The target was the phosphopantetheine attachment protein of Paenibacillus elgii.

Target sequence: MLEERKDIRDSVLQILKEIISVDDAINRDDFLGEHGLDSIKAVSLIVSLEEHFDITFDDGELLFENFSSINNIQEMINKKFEDKSF

Starting nanobody, numbered sequentially along the chain: QVQLQESGGGLVQAGGSLRLSCAASGRLADNFTMGWFRQAPGKEREFVAAVNLFDGVTYYADSVKGRFTISRDNAKNTVFLQMNSLKPEDTAVYYCAGWSFELGGGPVYIKLYWGKGTQVTVSS

Modelled complex:
Amino acid sequence: MLEERKDIRDSVLQILKEIISVDDAINRDDFLGEHGLDSIKAVSLIVSLEEHFDITFDDGELLFENFSSINNIQEMINKKFEDKSF
Amino acid sequence: QVQLQESGGGLVQAGGSLRLSCAASGRLADNFTMGWFRQAPGKEREFVAAVNLFDGVTYYADSVKGRFTISRDNAKNTVFLQMNSLKPEDTAVYYCAGWSFELGGGPVYIKLYWGKGTQVTVSS
Repeated sequence: MLEERKDIRDSVLQILKEIISVDDAINRDDFLGEHGLDSIKAVSLIVSLEEHFDITFDDGELLFENFSSINNIQEMINKKFEDKSF
Repeated sequence: QVQLQESGGGLVQAGGSLRLSCAASGRLADNFTMGWFRQAPGKEREFVAAVNLFDGVTYYADSVKGRFTISRDNAKNTVFLQMNSLKPEDTAVYYCAGWSFELGGGPVYIKLYWGKGTQVTVSS
């Protein structure tokens, strides 16, 4: 639903704010590595996403590139929810 | 295939100390990092501390800096979390985690492993 997608975007940003130094002005395509997302924080991000959204990323989905921008993260989450609907 | 086994959890009074350990078995990648996440009742799992087994660099969550110390014994592929000045807020299941990033000139994959967790309870 559209309301769930808005919640997804807002939740991803709130999770990111707890992990790296970003604010509401960050562009959705910005490379999060330039905003402080290193390898440790990438793992923290993956964990927070899985816990918050009650999902599990498959081995093939654990590609660093998939977590390198807000758009990429949101697309990953949207895809997981579409898979749950089936 | 990596397996992680935690030990050392328990019940302790506020202000007390505990030492957790996590042993890794199996074949570890060259740039393997091990550490701890914790999950309190009704909360999401959060990062606590980690150490890269290759270069020894350590990382700590702000909430535990100065109270917790992570260390390693690479001969046994084991990490330790010394938890001092414990507070009731530290009550959680502590999960050992291990991960590596697979480098090779192509896509960078993350291999992530979890232990089963060990309960730490800090009473007032």

Nothing here was measured at the bench: every structure and every outcome came from computational prediction.

## Step 1: Y59R, V108S, Y109L

We begin with three swaps in the binder, Y59R, V108S and Y109L, which together ranked lower than the starting design. Arg59 kept the tyrosine's contact with target Ile40 and added a salt bridge to target Asp38, but it also brought a positive charge near target Lys41. In CDR3, Leu109 still lay against target Leu63, while Ser108 kept the backbone hydrogen bond to target Phe64 and lost the valine's packing there. Charge repulsion or lost packing may have outweighed the new bridge.

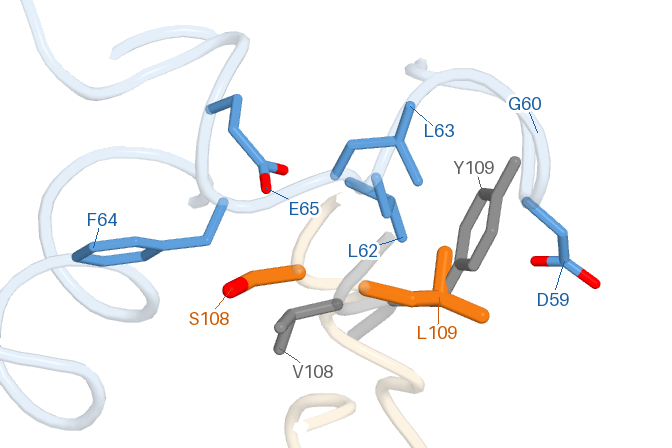
Y109L and V108S, with old side chains in gray, new ones in orange, and target residues including Leu63 and Phe64 in blue. The close-ups each come from a single predicted structure, whose polar contacts are dashed; only those that persist from model to model count as bonds in the text.

## Step 2: V108P

On its own, V108P was disfavored by the calculation. The backbone bond to target Phe64 survived, but the side chain no longer rested on that residue. Elsewhere, binder Lys111 gained a salt bridge to target Asp59, and binder Phe101 left target Ser39. Proline restricts the backbone, so the cost may have come from a reshaped loop as much as from local packing.

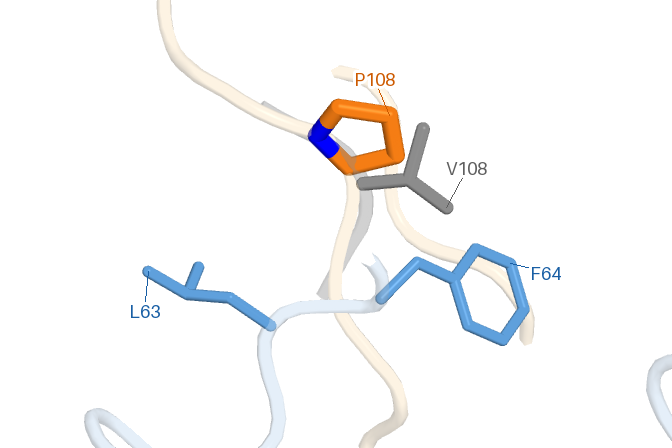
V108P beside target Leu63 and Phe64.

## Step 3: N52I, V108D, Y109W

The combination of N52I, V108D and Y109W was predicted to be damaging. Position 52, in CDR2, had no lasting contact before or after. Trp109 reached beyond the tyrosine's partner, target Leu63, to Ala42, Leu62 and Phe64. Asp108, however, lost both the packing and the backbone bond with target Phe64, a loss that the tryptophan's wider reach perhaps could not repay.

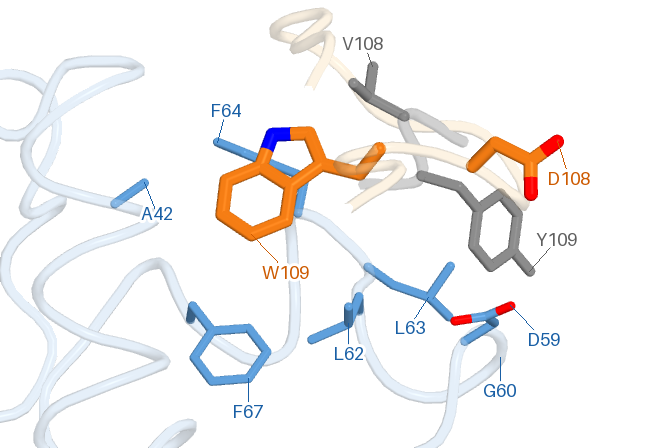
Y109W and V108D among target residues including Ala42, Leu62, Leu63 and Phe64.

## Step 4: N52S, L103Y, P107Y, V108E

Next came N52S, L103Y, P107Y and V108E, which ranked about level with the starting design and left it as the running best. Binder positions 52 and 103 still had no steady partner. Glu108 held the backbone bond to target Phe64 without the valine's packing, while Tyr107 settled against target Leu63, which the proline had only grazed. One contact may have compensated for the other.

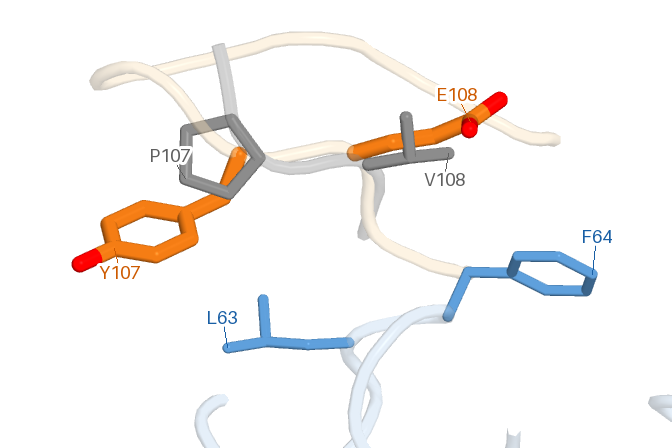
V108E and P107Y next to target Leu63 and Phe64.

## Step 5: A50V, F101L, Y109R, I110P

A variant carrying A50V, F101L, Y109R and I110P ranked far lower. It could not be placed reliably on the target, so we can reason only from the old contacts. Binder Ala50 had brushed target Ile40, Phe101 had covered target Ser39 and Phe64, and Tyr109 had met target Leu63. Binder Ile110 had paired its backbone with that of target Leu62. Proline lacks an amide hydrogen and could have upset that pairing, though no swap was isolated.

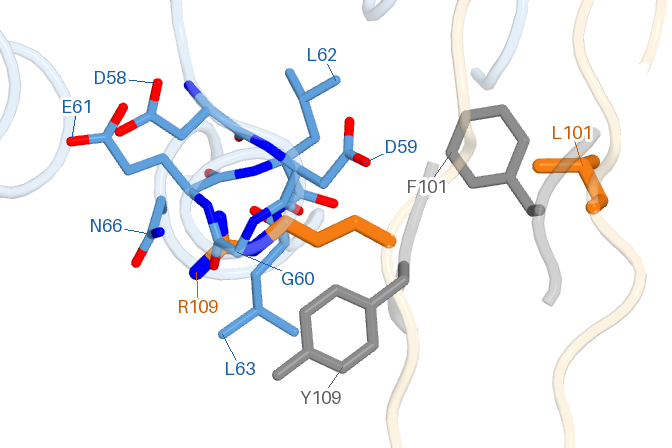
Y109R and F101L, with the variant laid onto the earlier design's pose, near target residues including Asp59, Leu62 and Leu63.

## Step 6: I110E

The single swap I110E was predicted to be damaging. Isoleucine had bonded to the backbone of target Leu62 and leaned on target Phe64, whereas glutamate merely skimmed target Asp59, Leu62 and Leu63. The neighboring backbone bond, between binder Val108 and target Phe64, disappeared too. A charged group probably suited this nonpolar patch poorly and loosened the whole stretch of loop.

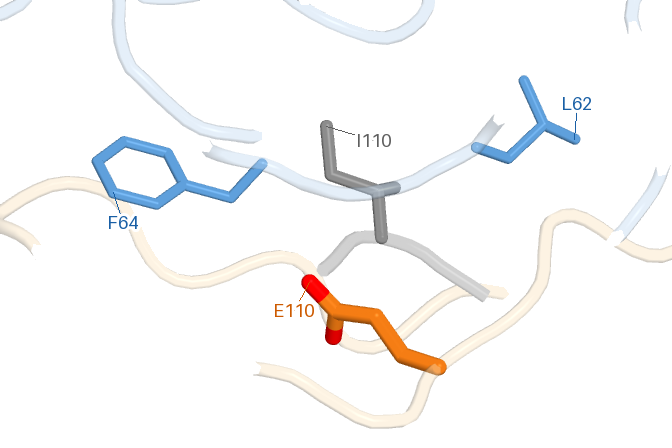
I110E near target Leu62 and Phe64, with the old binder laid onto the new pose.

## Step 7: A50E, Y59N, Y109N, I110P

Together, A50E, Y59N, Y109N and I110P were strongly disfavored by the calculation. No trustworthy arrangement of the complex emerged. The swaps removed the tyrosines that had met target Ile40 and Leu63, put a charge where alanine had been close to that isoleucine, and again placed proline at binder position 110. The repeated proline was suggestive, but any of these changes could have contributed.

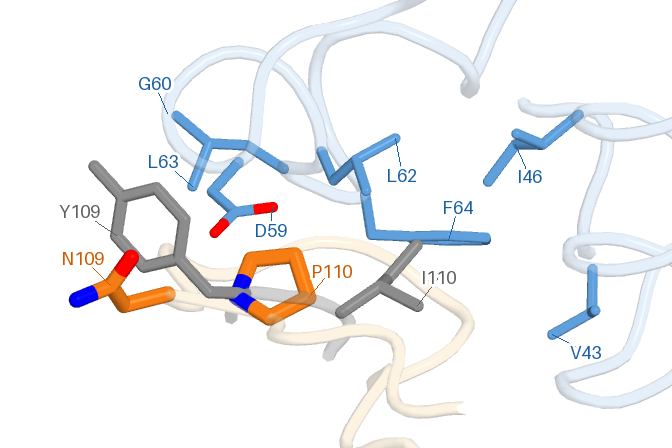
I110P and Y109N with target residues including Leu62, Leu63 and Phe64.

## Step 8: Y109W

Tried alone, Y109W was predicted to be tolerated, and the running best did not change. The larger ring kept the contact with target Leu63 and extended to Gly60 and Leu62, yet the extra surface brought no clear benefit. This suggested that the drop in step 3 had involved the tryptophan's companion swaps.

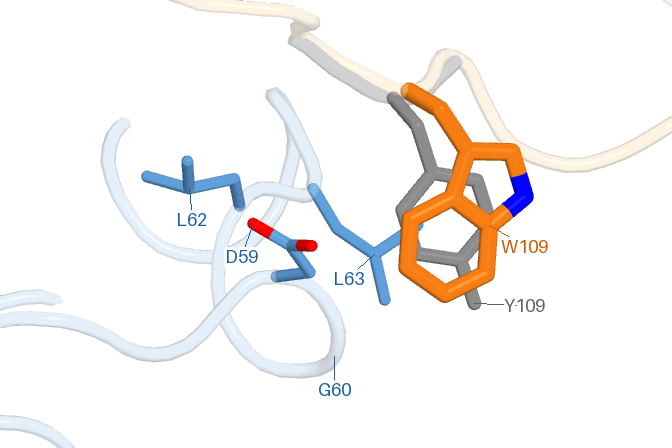
Y109W beside target Asp59, Gly60, Leu62 and Leu63.

## Step 9: V108I, I110M, K111R, L112S

With V108I, I110M, K111R and L112S in CDR3, the design ranked far lower. Its position on the target was too uncertain to read new contacts. The first three swaps broadly preserved chemical character, although methionine is more flexible than the isoleucine that had rested on target Phe64. L112S removed a nonpolar partner of target Val43, making it a plausible but unproven cause.

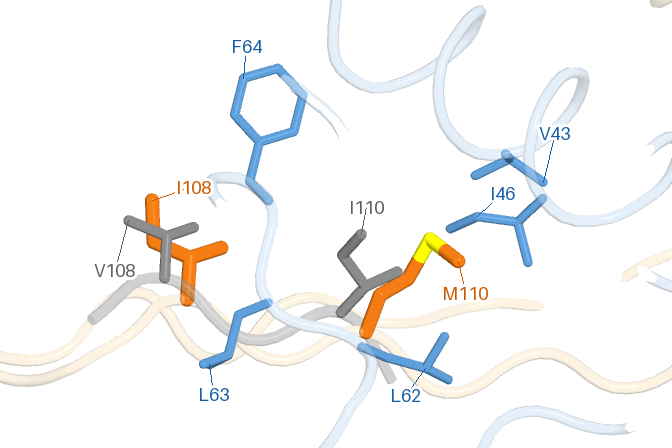
I110M and V108I with target Val43, Ile46, Leu62, Leu63 and Phe64.

## Step 10: A50D, V108I, K111Y

The set A50D, V108I and K111Y was disfavored by the calculation. Ile108 reproduced the valine's contacts with target Phe64, and Tyr111 gave up only a glancing approach to target Asp59. Asp50, like alanine, hardly reached target Ile40, but the binder's framework lost packing between Phe47 and target Ile40 and between Phe37 and target Ser44. A carboxylate beside this largely nonpolar cluster may have disturbed it.

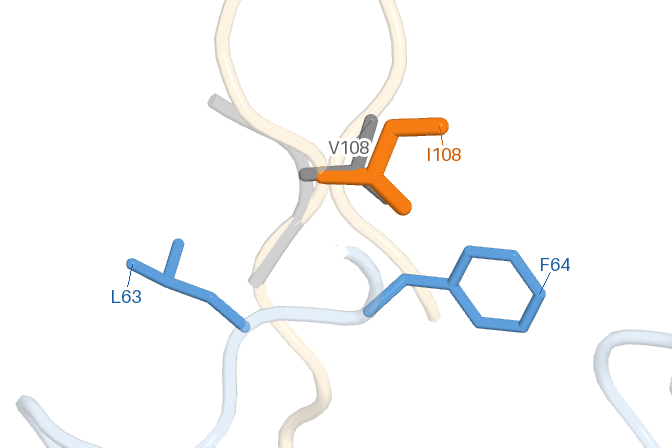
V108I next to target Leu63 and Phe64.

## Step 11: Y109R

By itself, Y109R was predicted to be advantageous, and it gave us a new running best. Arginine lay against target Leu63 as tyrosine had, and binder Phe101 gained a contact with target Ala42. Arginine's long hydrocarbon stem can serve for packing, and its charge might have suited the acidic stretch around target Asp59. No salt bridge appeared, however, so the contacts explained the gain only in part.

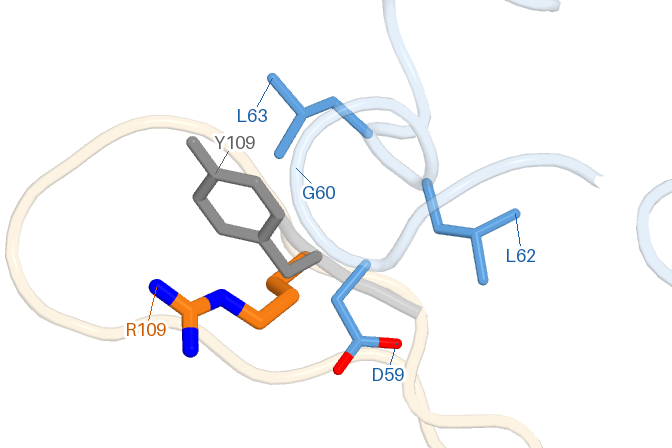
Y109R beside target Asp59, Gly60, Leu62 and Leu63.

## Step 12: F101L

Added to the Arg109 design, F101L ranked about the same and was not carried forward. Phenylalanine had spanned target Ser39, Ala42 and Phe64, while the smaller leucine reached only Ser39. The ring's extra contacts were apparently dispensable here, which also cast doubt on target Ala42 as the source of the previous gain.

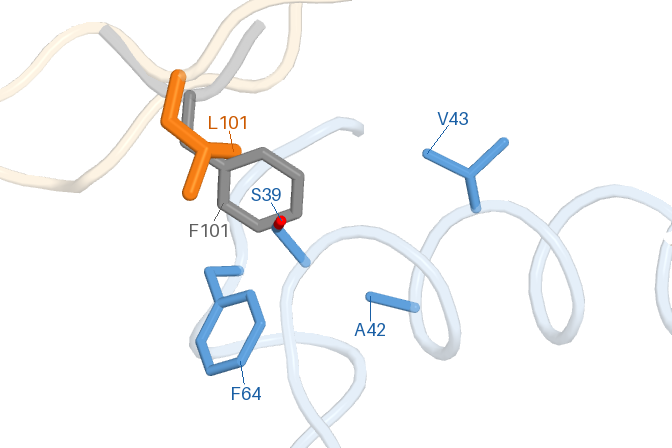
F101L among target Ser39, Ala42, Val43 and Phe64.

## Step 13: G104I, P107T, R109W

The CDR3 swaps G104I, P107T and R109W ranked higher as a group, and all three entered the running best. Ile104, like the glycine before it, had no lasting target contact. Thr107 took over the proline's packing against target Leu63, and Trp109 kept that same partner while adding target Gly60. Since tryptophan had merely matched tyrosine in step 8, these contacts were an incomplete explanation. A change in the loop's preferred shape may have helped.

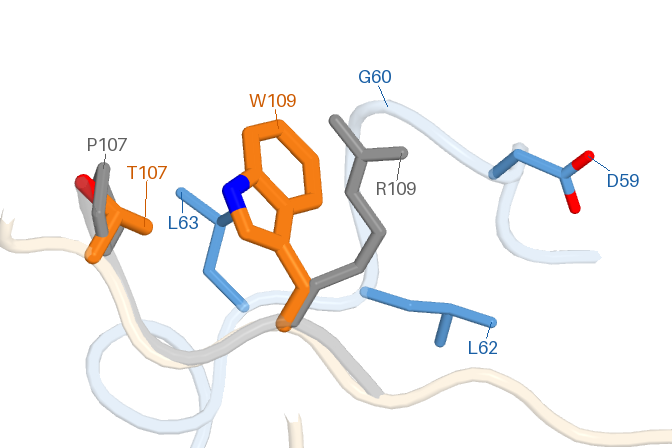
R109W and P107T with target Asp59, Gly60, Leu62 and Leu63.

## Step 14: A50L, F101L, I110T

On this new background, A50L, F101L and I110T were predicted to be severely damaging. The model found no dependable placement for the binder. In the running best, Ile110 nestled among target Ile46, Leu62, Leu63 and Phe64, a site that the smaller, more polar threonine might have filled poorly. Leu50 might also have crowded target Ile40. F101L had been tolerated earlier, so suspicion fell mainly on the other two.

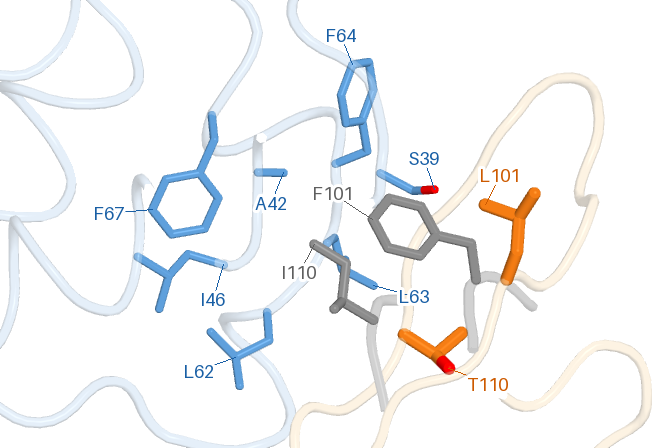
I110T and F101L with target residues including Ser39, Ile46, Leu62 and Phe64.

## Step 15: W99F, T107S, V108G, W109D

Combining W99F, T107S, V108G and W109D produced a design that ranked far lower. Phe99 still covered target Ile40 and Val43 but, lacking tryptophan's ring nitrogen, lost the hydrogen bond to target Ser39. Ser107 let go of target Leu63, and Gly108 retained only the backbone bond to target Phe64. Asp109 stayed on target Leu63 but lost Gly60. Every side chain had shrunk, and the losses probably accumulated.

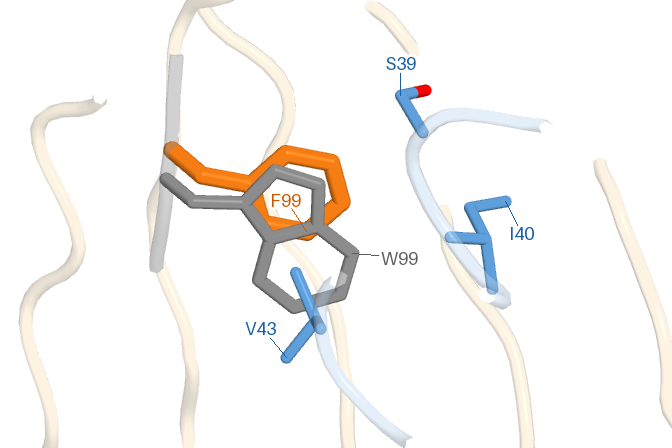
W99F beside target Ser39, Ile40 and Val43.

## Step 16: T107V, W109F, I110Y

The trio T107V, W109F and I110Y was disfavored by the calculation. Val107 and Phe109 preserved their predecessors' contacts. Tyr110 kept the isoleucine's partners and its backbone bond to target Leu62, and even added target Ala42 and Phe67. The contacts therefore did not explain the drop, although a bulky ring with a polar tip may have fitted less comfortably.

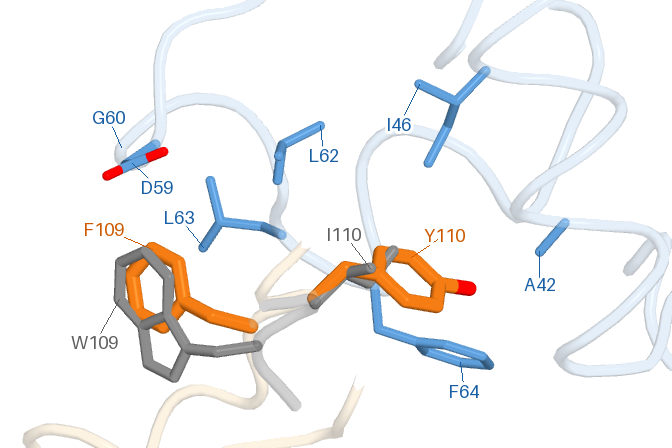
I110Y and W109F among target residues including Ala42, Ile46, Leu62, Leu63 and Phe64.

## Step 17: T33I, N52I, Y59G, V108L

Spanning all three CDRs, T33I, N52I, Y59G and V108L were favored by the calculation and joined the running best. Ile33 met target Ser39 and Ile52 met target Ile40, both from positions that had lacked steady contacts. Gly59 largely surrendered the tyrosine's hold on target Ile40, while binder Ala50 closed in on it. Leu108 preserved both kinds of contact with target Phe64. A better nonpolar enclosure around target Ile40 was a plausible reason for the gain, but the credit belonged to the group.

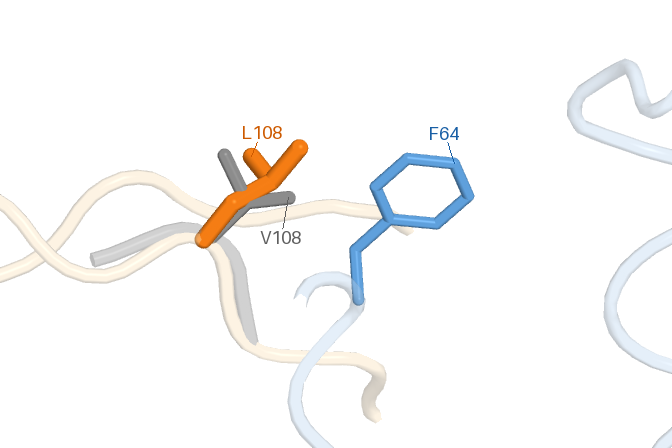
V108L next to target Phe64.

## What the predictions favored

The design from step 17 was the best overall and ranked far higher than the start. It carried T33I, N52I, Y59G, G104I, P107T, V108L and Y109W.

Final sequence: QVQLQESGGGLVQAGGSLRLSCAASGRLADNFIMGWFRQAPGKEREFVAAVILFDGVTGYADSVKGRFTISRDNAKNTVFLQMNSLKPEDTAVYYCAGWSFELIGGTLWIKLYWGKGTQVTVSS

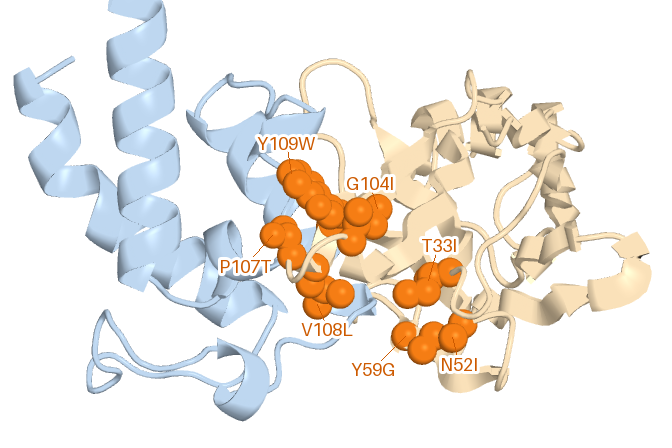
The final complex, with the target in pale blue, the binder in pale orange, and side chains that differ from the start as orange spheres.

For this target, the predictions favored a CDR3 running alongside target Leu62 to Phe64, held by backbone hydrogen bonds from binder positions 108 and 110. Isoleucine was preferred at 110: every design that replaced it ranked lower, though only glutamate was tested alone. Valine or leucine suited 108, while 109 accepted an aromatic ring or arginine against target Leu63.

Around target Ser39, Ile40 and Val43, the favored binder offered nonpolar Ile33, Ile52 and Leu112, a small Ala50, and Trp99, which supplied both packing and a hydrogen bond. Either phenylalanine or leucine served at 101. The binder's framework residues Phe37, Glu44, Arg45, Phe47 and Trp114 covered the target's helical face from Ile40 to Glu51, but were never varied.

The calculations argued against glutamate at binder position 110 and proline at 108. Less directly, through combined swaps, they argued against proline at 110, larger or acidic residues at 50, and trimming several CDR3 contact residues at once. They favored well-fitted nonpolar side chains around an intact backbone pairing, and simply touching more of the target was not enough.